# An antibody Fv against a UPF0033 domain-containing protein

The target was a UPF0033 domain-containing protein from Nitrosomonadales.

Target sequence (residues cited without a prefix): MEIMYQAQLNLGDVDSPVPMIRTKETLDLLSVSDVLRVTVARESAVQNIKTLVSNNPFELLSLSKEDNQYVLLIKKL

Starting Fv (heavy chain H: and light chain L:, each numbered sequentially): VH: EVQLVESGGGLVQPGGSLRLSCAASGYTISDYASNWVRQAPGKGLEWVGMILASFGLLRYNQKFKDRFTISVDKSKNTLYLQMNSLRAEDTAVYYCARSEFPGLSSVFAYWGQGTLVTVSS VL: DIQMTQSPSSLSASVGDRVTITCRASKTIVNKVAWYQQKPGKAPKLLIYSTSNLQSGVPSRFSGSGSGTDFTLTISSLQPEDFATYYCQQENSSPYTFGQGTKVEIK

Modelled complex:
Amino acid sequence: MEIMYQAQLNLGDVDSPVPMIRTKETLDLLSVSDVLRVTVARESAVQNIKTLVSNNPFELLSLSKEDNQYVLLIKKL
Amino acid sequence: EVQLVESGGGLVQPGGSLRLSCAASGYTISDYASNWVRQAPGKGLEWVGMILASFGLLRYNQKFKDRFTISVDKSKNTLYLQMNSLRAEDTAVYYCARSEFPGLSSVFAYWGQGTLVTVSS
Amino acid sequence: DIQMTQSPSSLSASVGDRVTITCRASKTIVNKVAWYQQKPGKAPKLLIYSTSNLQSGVPSRFSGSGSGTDFTLTISSLQPEDFATYYCQQENSSPYTFGQGTKVEIK
């Protein structure tokens, strides 16, 4: 059973801090309760995004790995 | 000169599929948010979704999320709307629209002429 | 979703009249409303963005204002070429939504 999302942000292997910044900017444009699907290539980007989530009204719903990329589902609170 | 030209509209049966194109010129399509907006005959405007390719961002009106797909081919400087499982209520003129400013922008400053999609038996 | 409700749905006015169109948002919006003009058979044309900023090339008789949930488009002296349908649009959050339109008829 897959979590529904309203936006997707495909970042690939971009350098810090771009994944975190773009994730924040995108979530700021979404409505409360919207889910953003973010894909990144690096564990360091995952950690930076997890920190972003913990410091903002966002919730990490899932973290998984697909085809050599990490996938985060993040809900705007 | 910024120009947007839609094509690919036409008559299609319910349940069918259609791919719309929007050829952009006068700018690099991936630098600006590209939007699809539709207007049913005699009705108002409805935002379908957007892509900002340089950002890696796709956003959809939830109404269309399971049937419509937006993409860009950077080499052709062209925006696409793939429409599947079409219904009579999808009958509309479809416009592509570019944001006013590069990056994240939600203001539709440049519009194509529109392409008509008719979904009918 | 933020709903945008325009009033009136249509109006008739004479050349030279001051015309005001209102748009009410279902949630508070901070300086994030755009206004468009659409003539029959044509694509919409951006007039105003961010509530009050006049788009380049738009005559100065057009102005926008508002805050919170209530926003207005004003035409200070209606001209014959202003016959059109006008739409507000919220720029605040997706899905970006439009009002249902206001048709302005001259005469």
């Amino acid at each position: 059973m897959e979590i529904m999302y309203q936006a997707q942000l495909n970042l690939g292997d971009v350098d810090s801090p771009v994944p975190m910044i773009r994730t924040k900017e995108t979530l700021d444009l979404l409505s409360v309760s919207d889910v953003l699907r973010v894909t990144v290539a690096r564990e360091s980007a995952v950690q930076n995004i997890k920190t972003l989530v913990s410091n903002n009204p966002f919730e990490l719903l899932s973290l998984s790995k697909e085809d050599n990329q990490y996938v985060l589902l993040i809900k705007k609170l | 000169e910024v120009q947007l030209v839609e094509s690919g509209g036409g008559l299609v049966q319910p349940g069918g599929s259609l791919r719309l194109s929007c050829a952009a010129s006068g700018y690099t399509i991936s630098d600006y948010a590209s939007n699809w907006v539709r207007q049913a005959p005699g009705k108002g405007l409805e935002w379908v979704g957007m892509i900002l390719a340089s950002f890696g961002l796709l956003r959809y009106n939830q109404k269309f999320k399971d049937r419509f797909t937006i993409s860009v081919d950077k080499s052709k400087n062209t925006l696409y709307l793939q429409m599947n499982s079409l219904r009579a209520e999808d009958t509309a003129v479809y416009y592509c629209a570019r944001s006013e400013f590069p990056g994240l922008s939600s203001v539709f400053a440049y519009w194509g002429q529109g392409t008509l999609v008719t979904v009918s038996s | 979703d933020i709903q945008m409700t325009q009033s009136p749905s249509s109006l008739s006015a004479s050349v030279g009249d001051r015309v005001t169109i209102t748009c009410r948002a279902s949630k508070t919006i901070v300086n994030k409303v755009a206004w468009y003009q659409q003539k029959p058979g044509k694509a919409p044309k951006l007039l105003i963005y961010s509530t009050s900023n006049l788009q380049s090339g738009v005559p100065s008789r057009f102005s926008g204002s508002g805050s919170g949930t209530d926003f207005t488009l004003t035409i200070s002296s209606l001209q014959p070429e202003d016959f059109a349908t006008y739409y507000c649009q919220q720029e605040n959050s997706s899905p970006y939504t439009f009002g249902q339109g206001t048709k302005v008829e001259i005469k």

All structures and binding effects described here were predicted by computation, and none was measured.

## CDR-H2 and CDR-L3 at the target's helix

The first round made the substitution H:F55W in CDR-H2, where phenylalanine lay against R22 and E25 of the target's helix. The prediction marked it a winner for binding by a wide margin, and it became the working design. Tryptophan kept those contacts and reached L9 on a target strand, although the backbone of H:S54 lost its hydrogen bond to R22. The larger ring probably helped by bridging helix and strand.

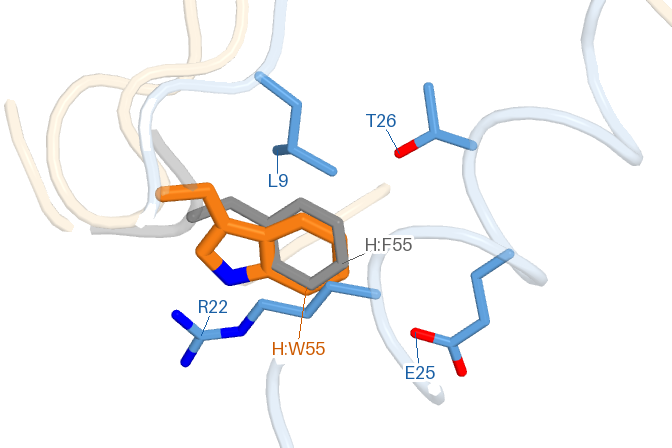
H:F55W beside target L9, R22, E25 and T26, with the old side chain gray, the new one orange and target residues blue. These views use one predicted model apiece and draw its polar contacts as dashes; the description keeps to bonds found in a majority of the models.

Round 2 tried H:W55Q, replacing the indole that touched L9, R22 and E25. The variant's predicted affinity fell far below that of the working design. No reliable binding arrangement emerged, suggesting that a flexible polar side chain could not stand in for the broad ring.

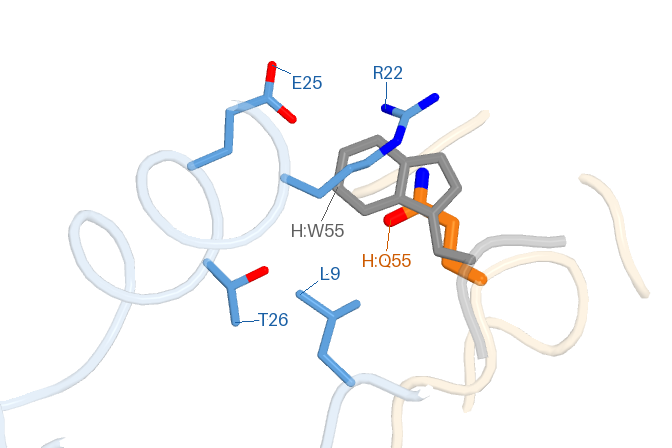
H:W55Q with target L9, R22, E25 and T26.

Round 3 introduced L:S94Y in CDR-L3. The serine hydrogen-bonded to the backbone of L29 through both side chain and backbone, and its backbone also bonded to S31. Modelled affinity sank sharply. Tyrosine kept the backbone bonds and rested on L29 and L30, while H:R59 gained contacts with Q6 and a salt bridge to D34. The serine's side-chain bond was gone, however, and may have mattered more than these additions.

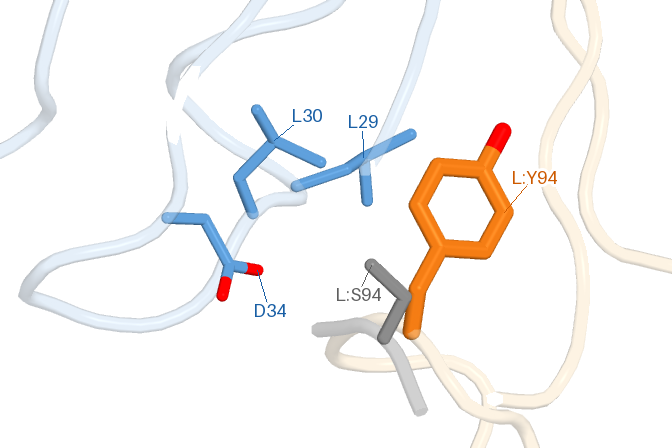
L:S94Y with target L29, L30 and D34.

## The paired backbones and their surroundings

In round 4, H:L57P replaced a CDR-H2 leucine that leaned on L9. With this substitution, affinity was expected to fall steeply. The complex could not be modelled with confidence. The flanking H:G56 and H:L58 had paired backbone to backbone with target N10 and Q8, and proline, with its constrained ring and missing amide hydrogen, probably disturbed that stretch.

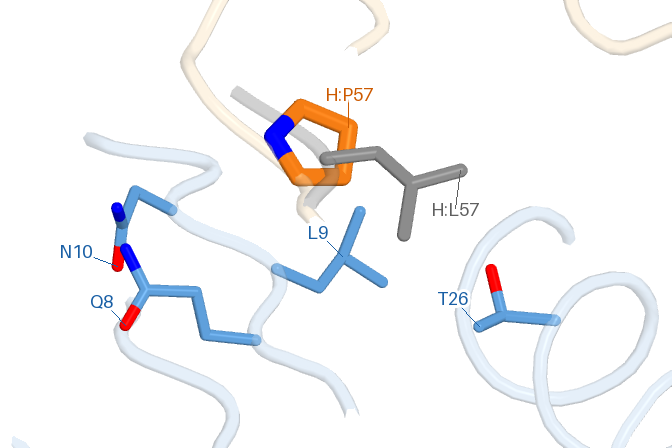
H:L57P, laid onto the earlier design's pose, with target Q8, L9, N10 and T26.

Round 5 tested H:G56A at the glycine whose backbone bonded to that of N10. Predicted affinity worsened. Alanine preserved the bond and touched N10, and framework residue H:Q62 picked up M4. The contacts did not explain the decline; the loop may have needed a conformation that glycine adopts more easily.

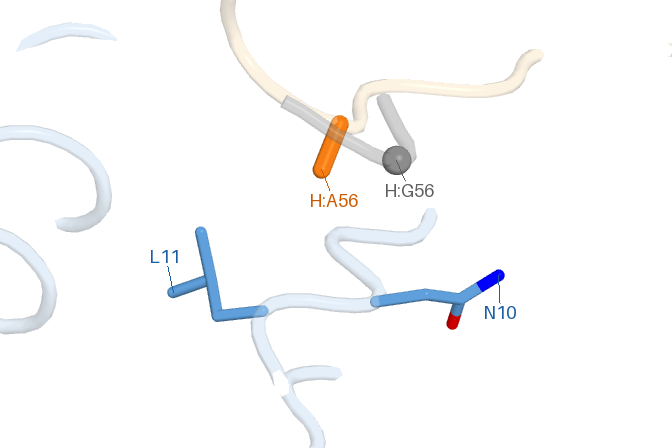
H:G56A with target N10 and L11.

Round 6 put a larger group on the same N10-bonded glycine, with H:G56L. It was a heavy loser for predicted binding. No dependable pose was found, consistent with too little room or backbone freedom for leucine.

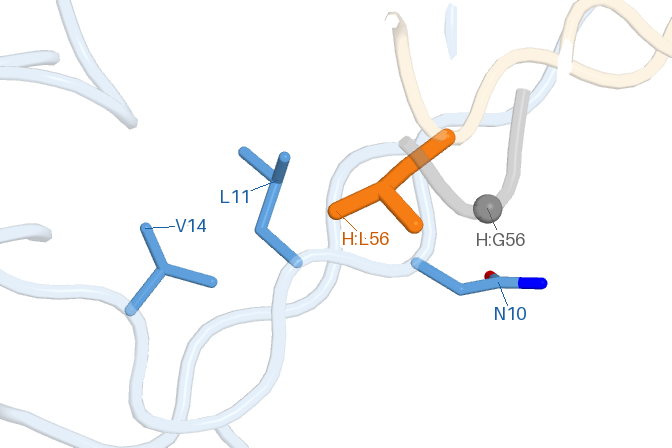
H:G56L with target N10, L11 and V14.

Round 7 moved to CDR-H3 with H:L104K, where leucine sat against helix residues E25 and L29. Computed affinity decreased greatly relative to the working design. Lysine touched only L29 and formed no salt bridge with E25, and H:W55 lost contact with L9. The site appeared to prefer a compact nonpolar group to a charge that is costly to strip of water.

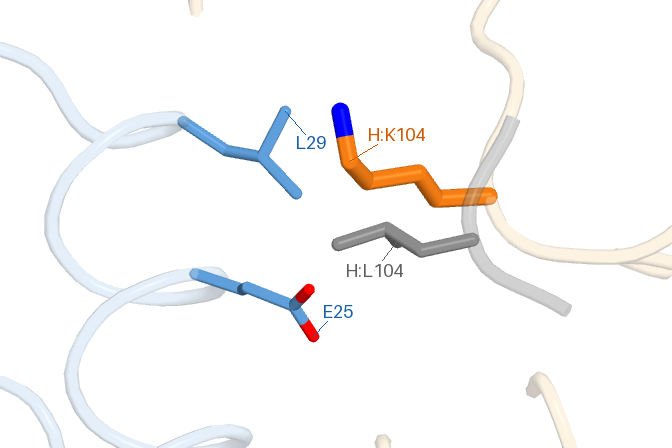
H:L104K with target E25 and L29.

Round 8 examined H:L58E. The leucine paired with the backbone of Q8 and also lay against that residue. The variant's modelled affinity slipped below the working design's. Glutamate retained both interactions and added a hydrogen bond to Q8, while H:L57 reached T26. The new bond perhaps failed to repay the cost of partly burying a carboxylate.

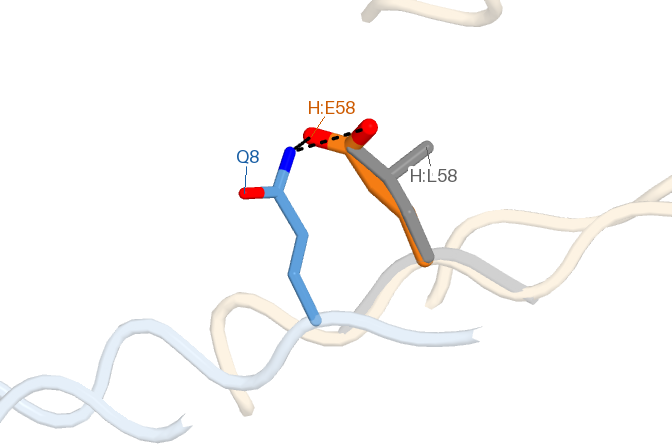
H:L58E with target Q8.

Round 9 returned to the tryptophan spanning L9, R22 and E25, with H:W55L. Carrying leucine, the binder was expected to lose much of its affinity. As with glutamine, no trustworthy pose resulted. Hydrophobicity alone seemed insufficient here, and the order of tryptophan, then phenylalanine, then the nonaromatic residues pointed to a need for a large, flat surface.

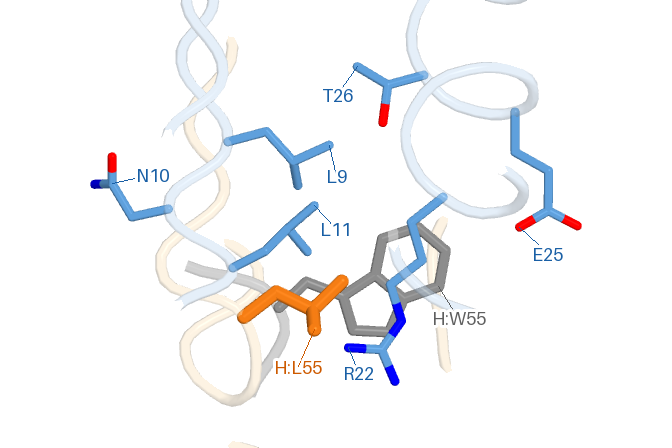
H:W55L, laid onto the earlier design's pose, with target L9, N10, L11, R22, E25 and T26.

In round 10, H:S54G removed a CDR-H2 side chain that only grazed R22. Affinity for the target worsened in the prediction. Glycine made no lasting contact, and although L:S93 gained a hydrogen bond to S31, H:W55 came away from L9. Serine may have served indirectly, steadying the loop that positioned the tryptophan.

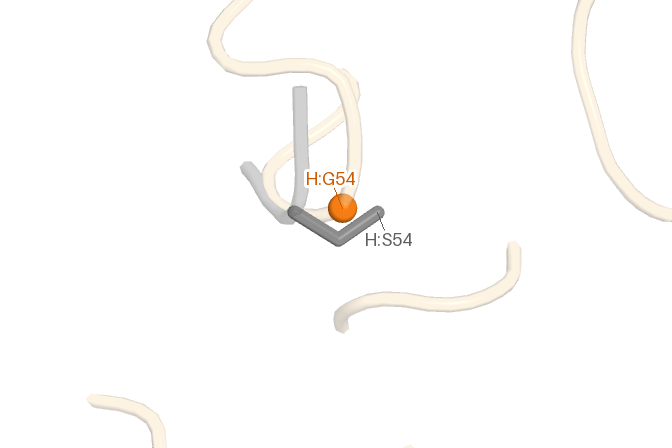
Close-up of H:S54G, with no target residue near enough to be drawn.

## CDR-H2 along the target's strand

Round 11 made H:R59Y, replacing an arginine that rested on strand residue A7. The prediction called it a winner for binding, and it joined H:F55W in the working design. Tyrosine contacted Q6, A7 and L30 and hydrogen-bonded to D34, while H:W55 gained a backbone bond with N10. The ring probably suited the nonpolar patch at A7 and L30, with its hydroxyl satisfying the aspartate.

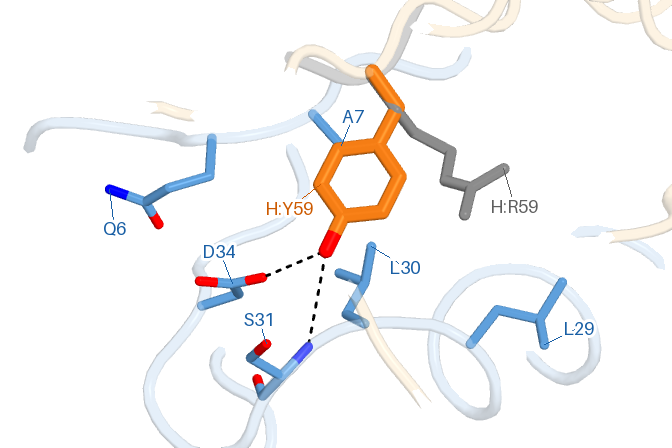
H:R59Y with target Q6, A7, L29, L30, S31 and D34.

Round 12 tried H:G56S, again at the glycine paired with N10. Predicted affinity decreased markedly against the working design. Serine kept the pairing, touched N10 and added a hydrogen bond to its backbone, and H:K65 reached Y5 and Q6. However, the backbone bond between H:W55 and N10 disappeared, suggesting that even a small polar side chain distorted the loop.

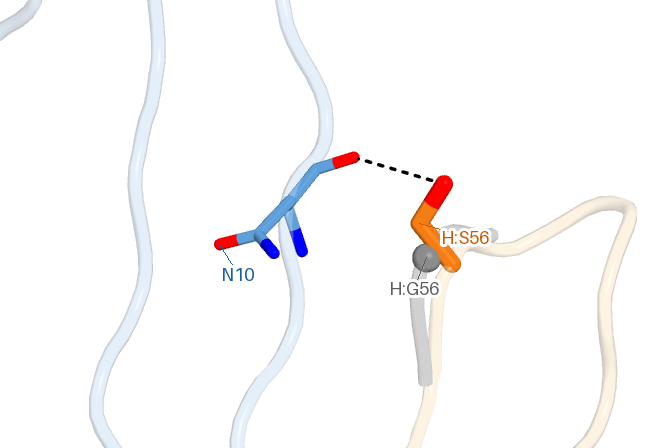
H:G56S with target N10.

Round 13 offered H:G56T at that same point of backbone contact with N10. Computed affinity dropped far beneath the working design's. Threonine held the pairing and touched N10, but H:W55 again lost its bond there. Every side chain tried had fared worse than none, which implied a requirement for glycine's small size or conformational freedom.

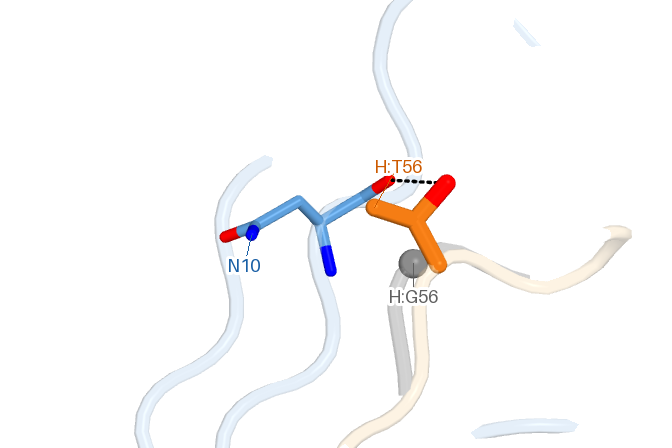
H:G56T with target N10.

Round 14 placed H:L57Y at the leucine lying against L9. With tyrosine there, affinity was expected to fall. The ring touched L9 and T26, and H:G56 gained a further backbone bond to N10, but H:W55 lost its own and H:L104 left E25. The ring or its hydroxyl may have been awkward to accommodate between strand and helix.

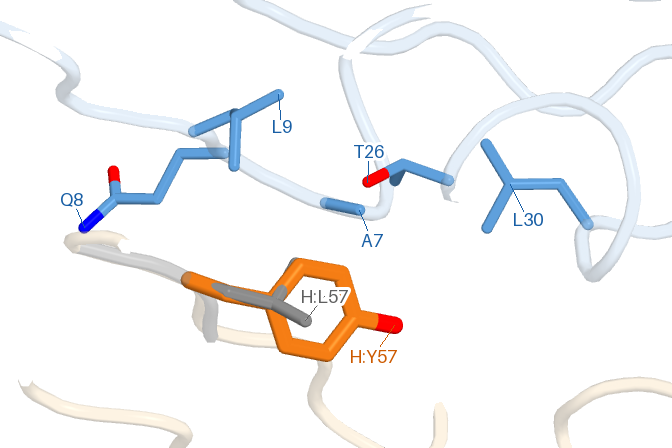
H:L57Y with target A7, Q8, L9, T26 and L30.

Round 15 tested H:L57F on the same L9-contacting leucine. Predicted affinity improved, and the substitution entered the working design. Phenylalanine settled on T26 instead of L9, H:Y59 reached L29, and L:S93 met S31. H:L104 left E25 and L:S94 lost its backbone bond with L29, but the bond from H:W55 to N10 survived. Since phenylalanine differs from tyrosine only in lacking the hydroxyl, that group was the likely liability in a site that welcomed a nonpolar ring.

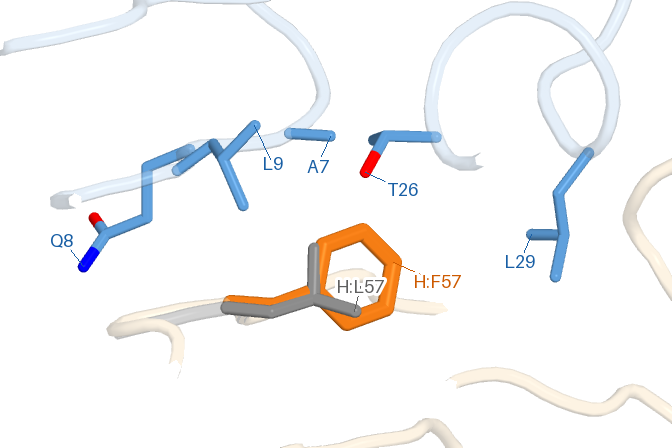
H:L57F with target A7, Q8, L9, T26 and L29.

## CDR-L2 and CDR-H1

Round 16 made L:N53S in CDR-L2, where asparagine had no persistent contact with the target. It was neutral for predicted binding and was not adopted. Serine also stayed clear of the target, which probably explained the indifference.

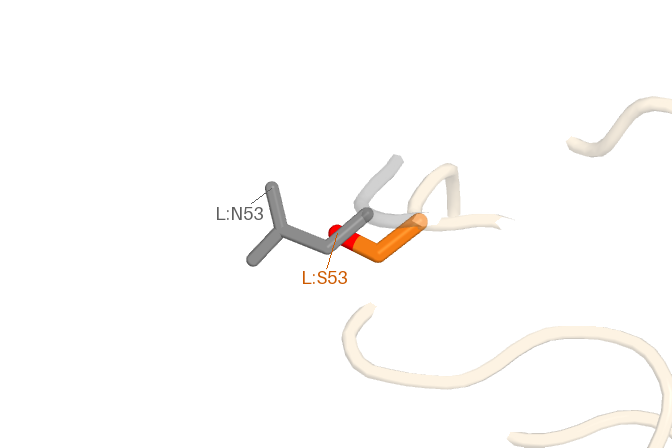
Close-up of L:N53S, with no target residue near enough to be drawn.

Round 17 made H:A33I in CDR-H1, at an alanine that likewise had no stable target contact. Modelled affinity roughly matched that of the working design, which stayed unchanged. Isoleucine did not engage the target, and although H:L104 regained E25, this brought no evident benefit.

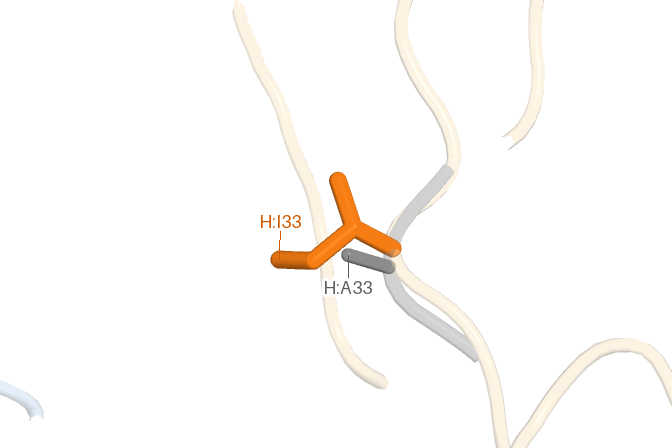
Close-up of H:A33I, with no target residue near enough to be drawn.

## The interface as a whole

The best design carried H:F55W/H:L57F/H:R59Y, all in CDR-H2. Its interface was modelled with confidence, and its predicted binding far exceeded that of the starting Fv.

Final Fv: VH: EVQLVESGGGLVQPGGSLRLSCAASGYTISDYASNWVRQAPGKGLEWVGMILASWGFLYYNQKFKDRFTISVDKSKNTLYLQMNSLRAEDTAVYYCARSEFPGLSSVFAYWGQGTLVTVSS VL: DIQMTQSPSSLSASVGDRVTITCRASKTIVNKVAWYQQKPGKAPKLLIYSTSNLQSGVPSRFSGSGSGTDFTLTISSLQPEDFATYYCQQENSSPYTFGQGTKVEIK

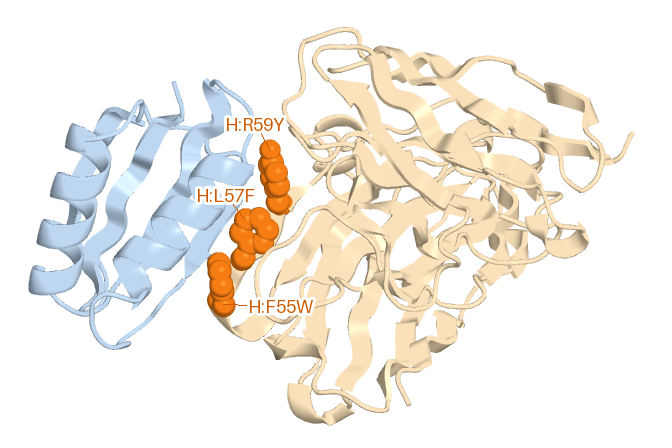
The whole final complex, with the target pale blue, the binder pale orange and the side chains that differ from the start as orange spheres.

The predictions favored a CDR-H2 that paired its backbone with target Q8 and N10 and presented aromatic rings to the surrounding surface. They favored tryptophan at H:55 across L9, R22 and E25, phenylalanine at H:57 against T26, and tyrosine at H:59, covering A7, L29 and L30 and hydrogen-bonding to D34 and the backbone of S31. Between the rings, they preferred glycine at H:56 and leucine at H:58. Around the helix and adjoining loop, they kept leucine at H:104 against T26 and L29, and serine at L:94 beside S31, with L:Y96 bonding to the backbone of L29.

The predictions disfavored every side chain tried at H:56, glutamine or leucine at H:55, proline or tyrosine at H:57, glycine at H:54 and tyrosine at L:94. They also went against the charges tried at H:58 and H:104. Extra contacts or hydrogen bonds often accompanied weaker predicted binding, so the most consistent guide was to preserve the backbone pairing and fit a suitable ring to each nearby patch.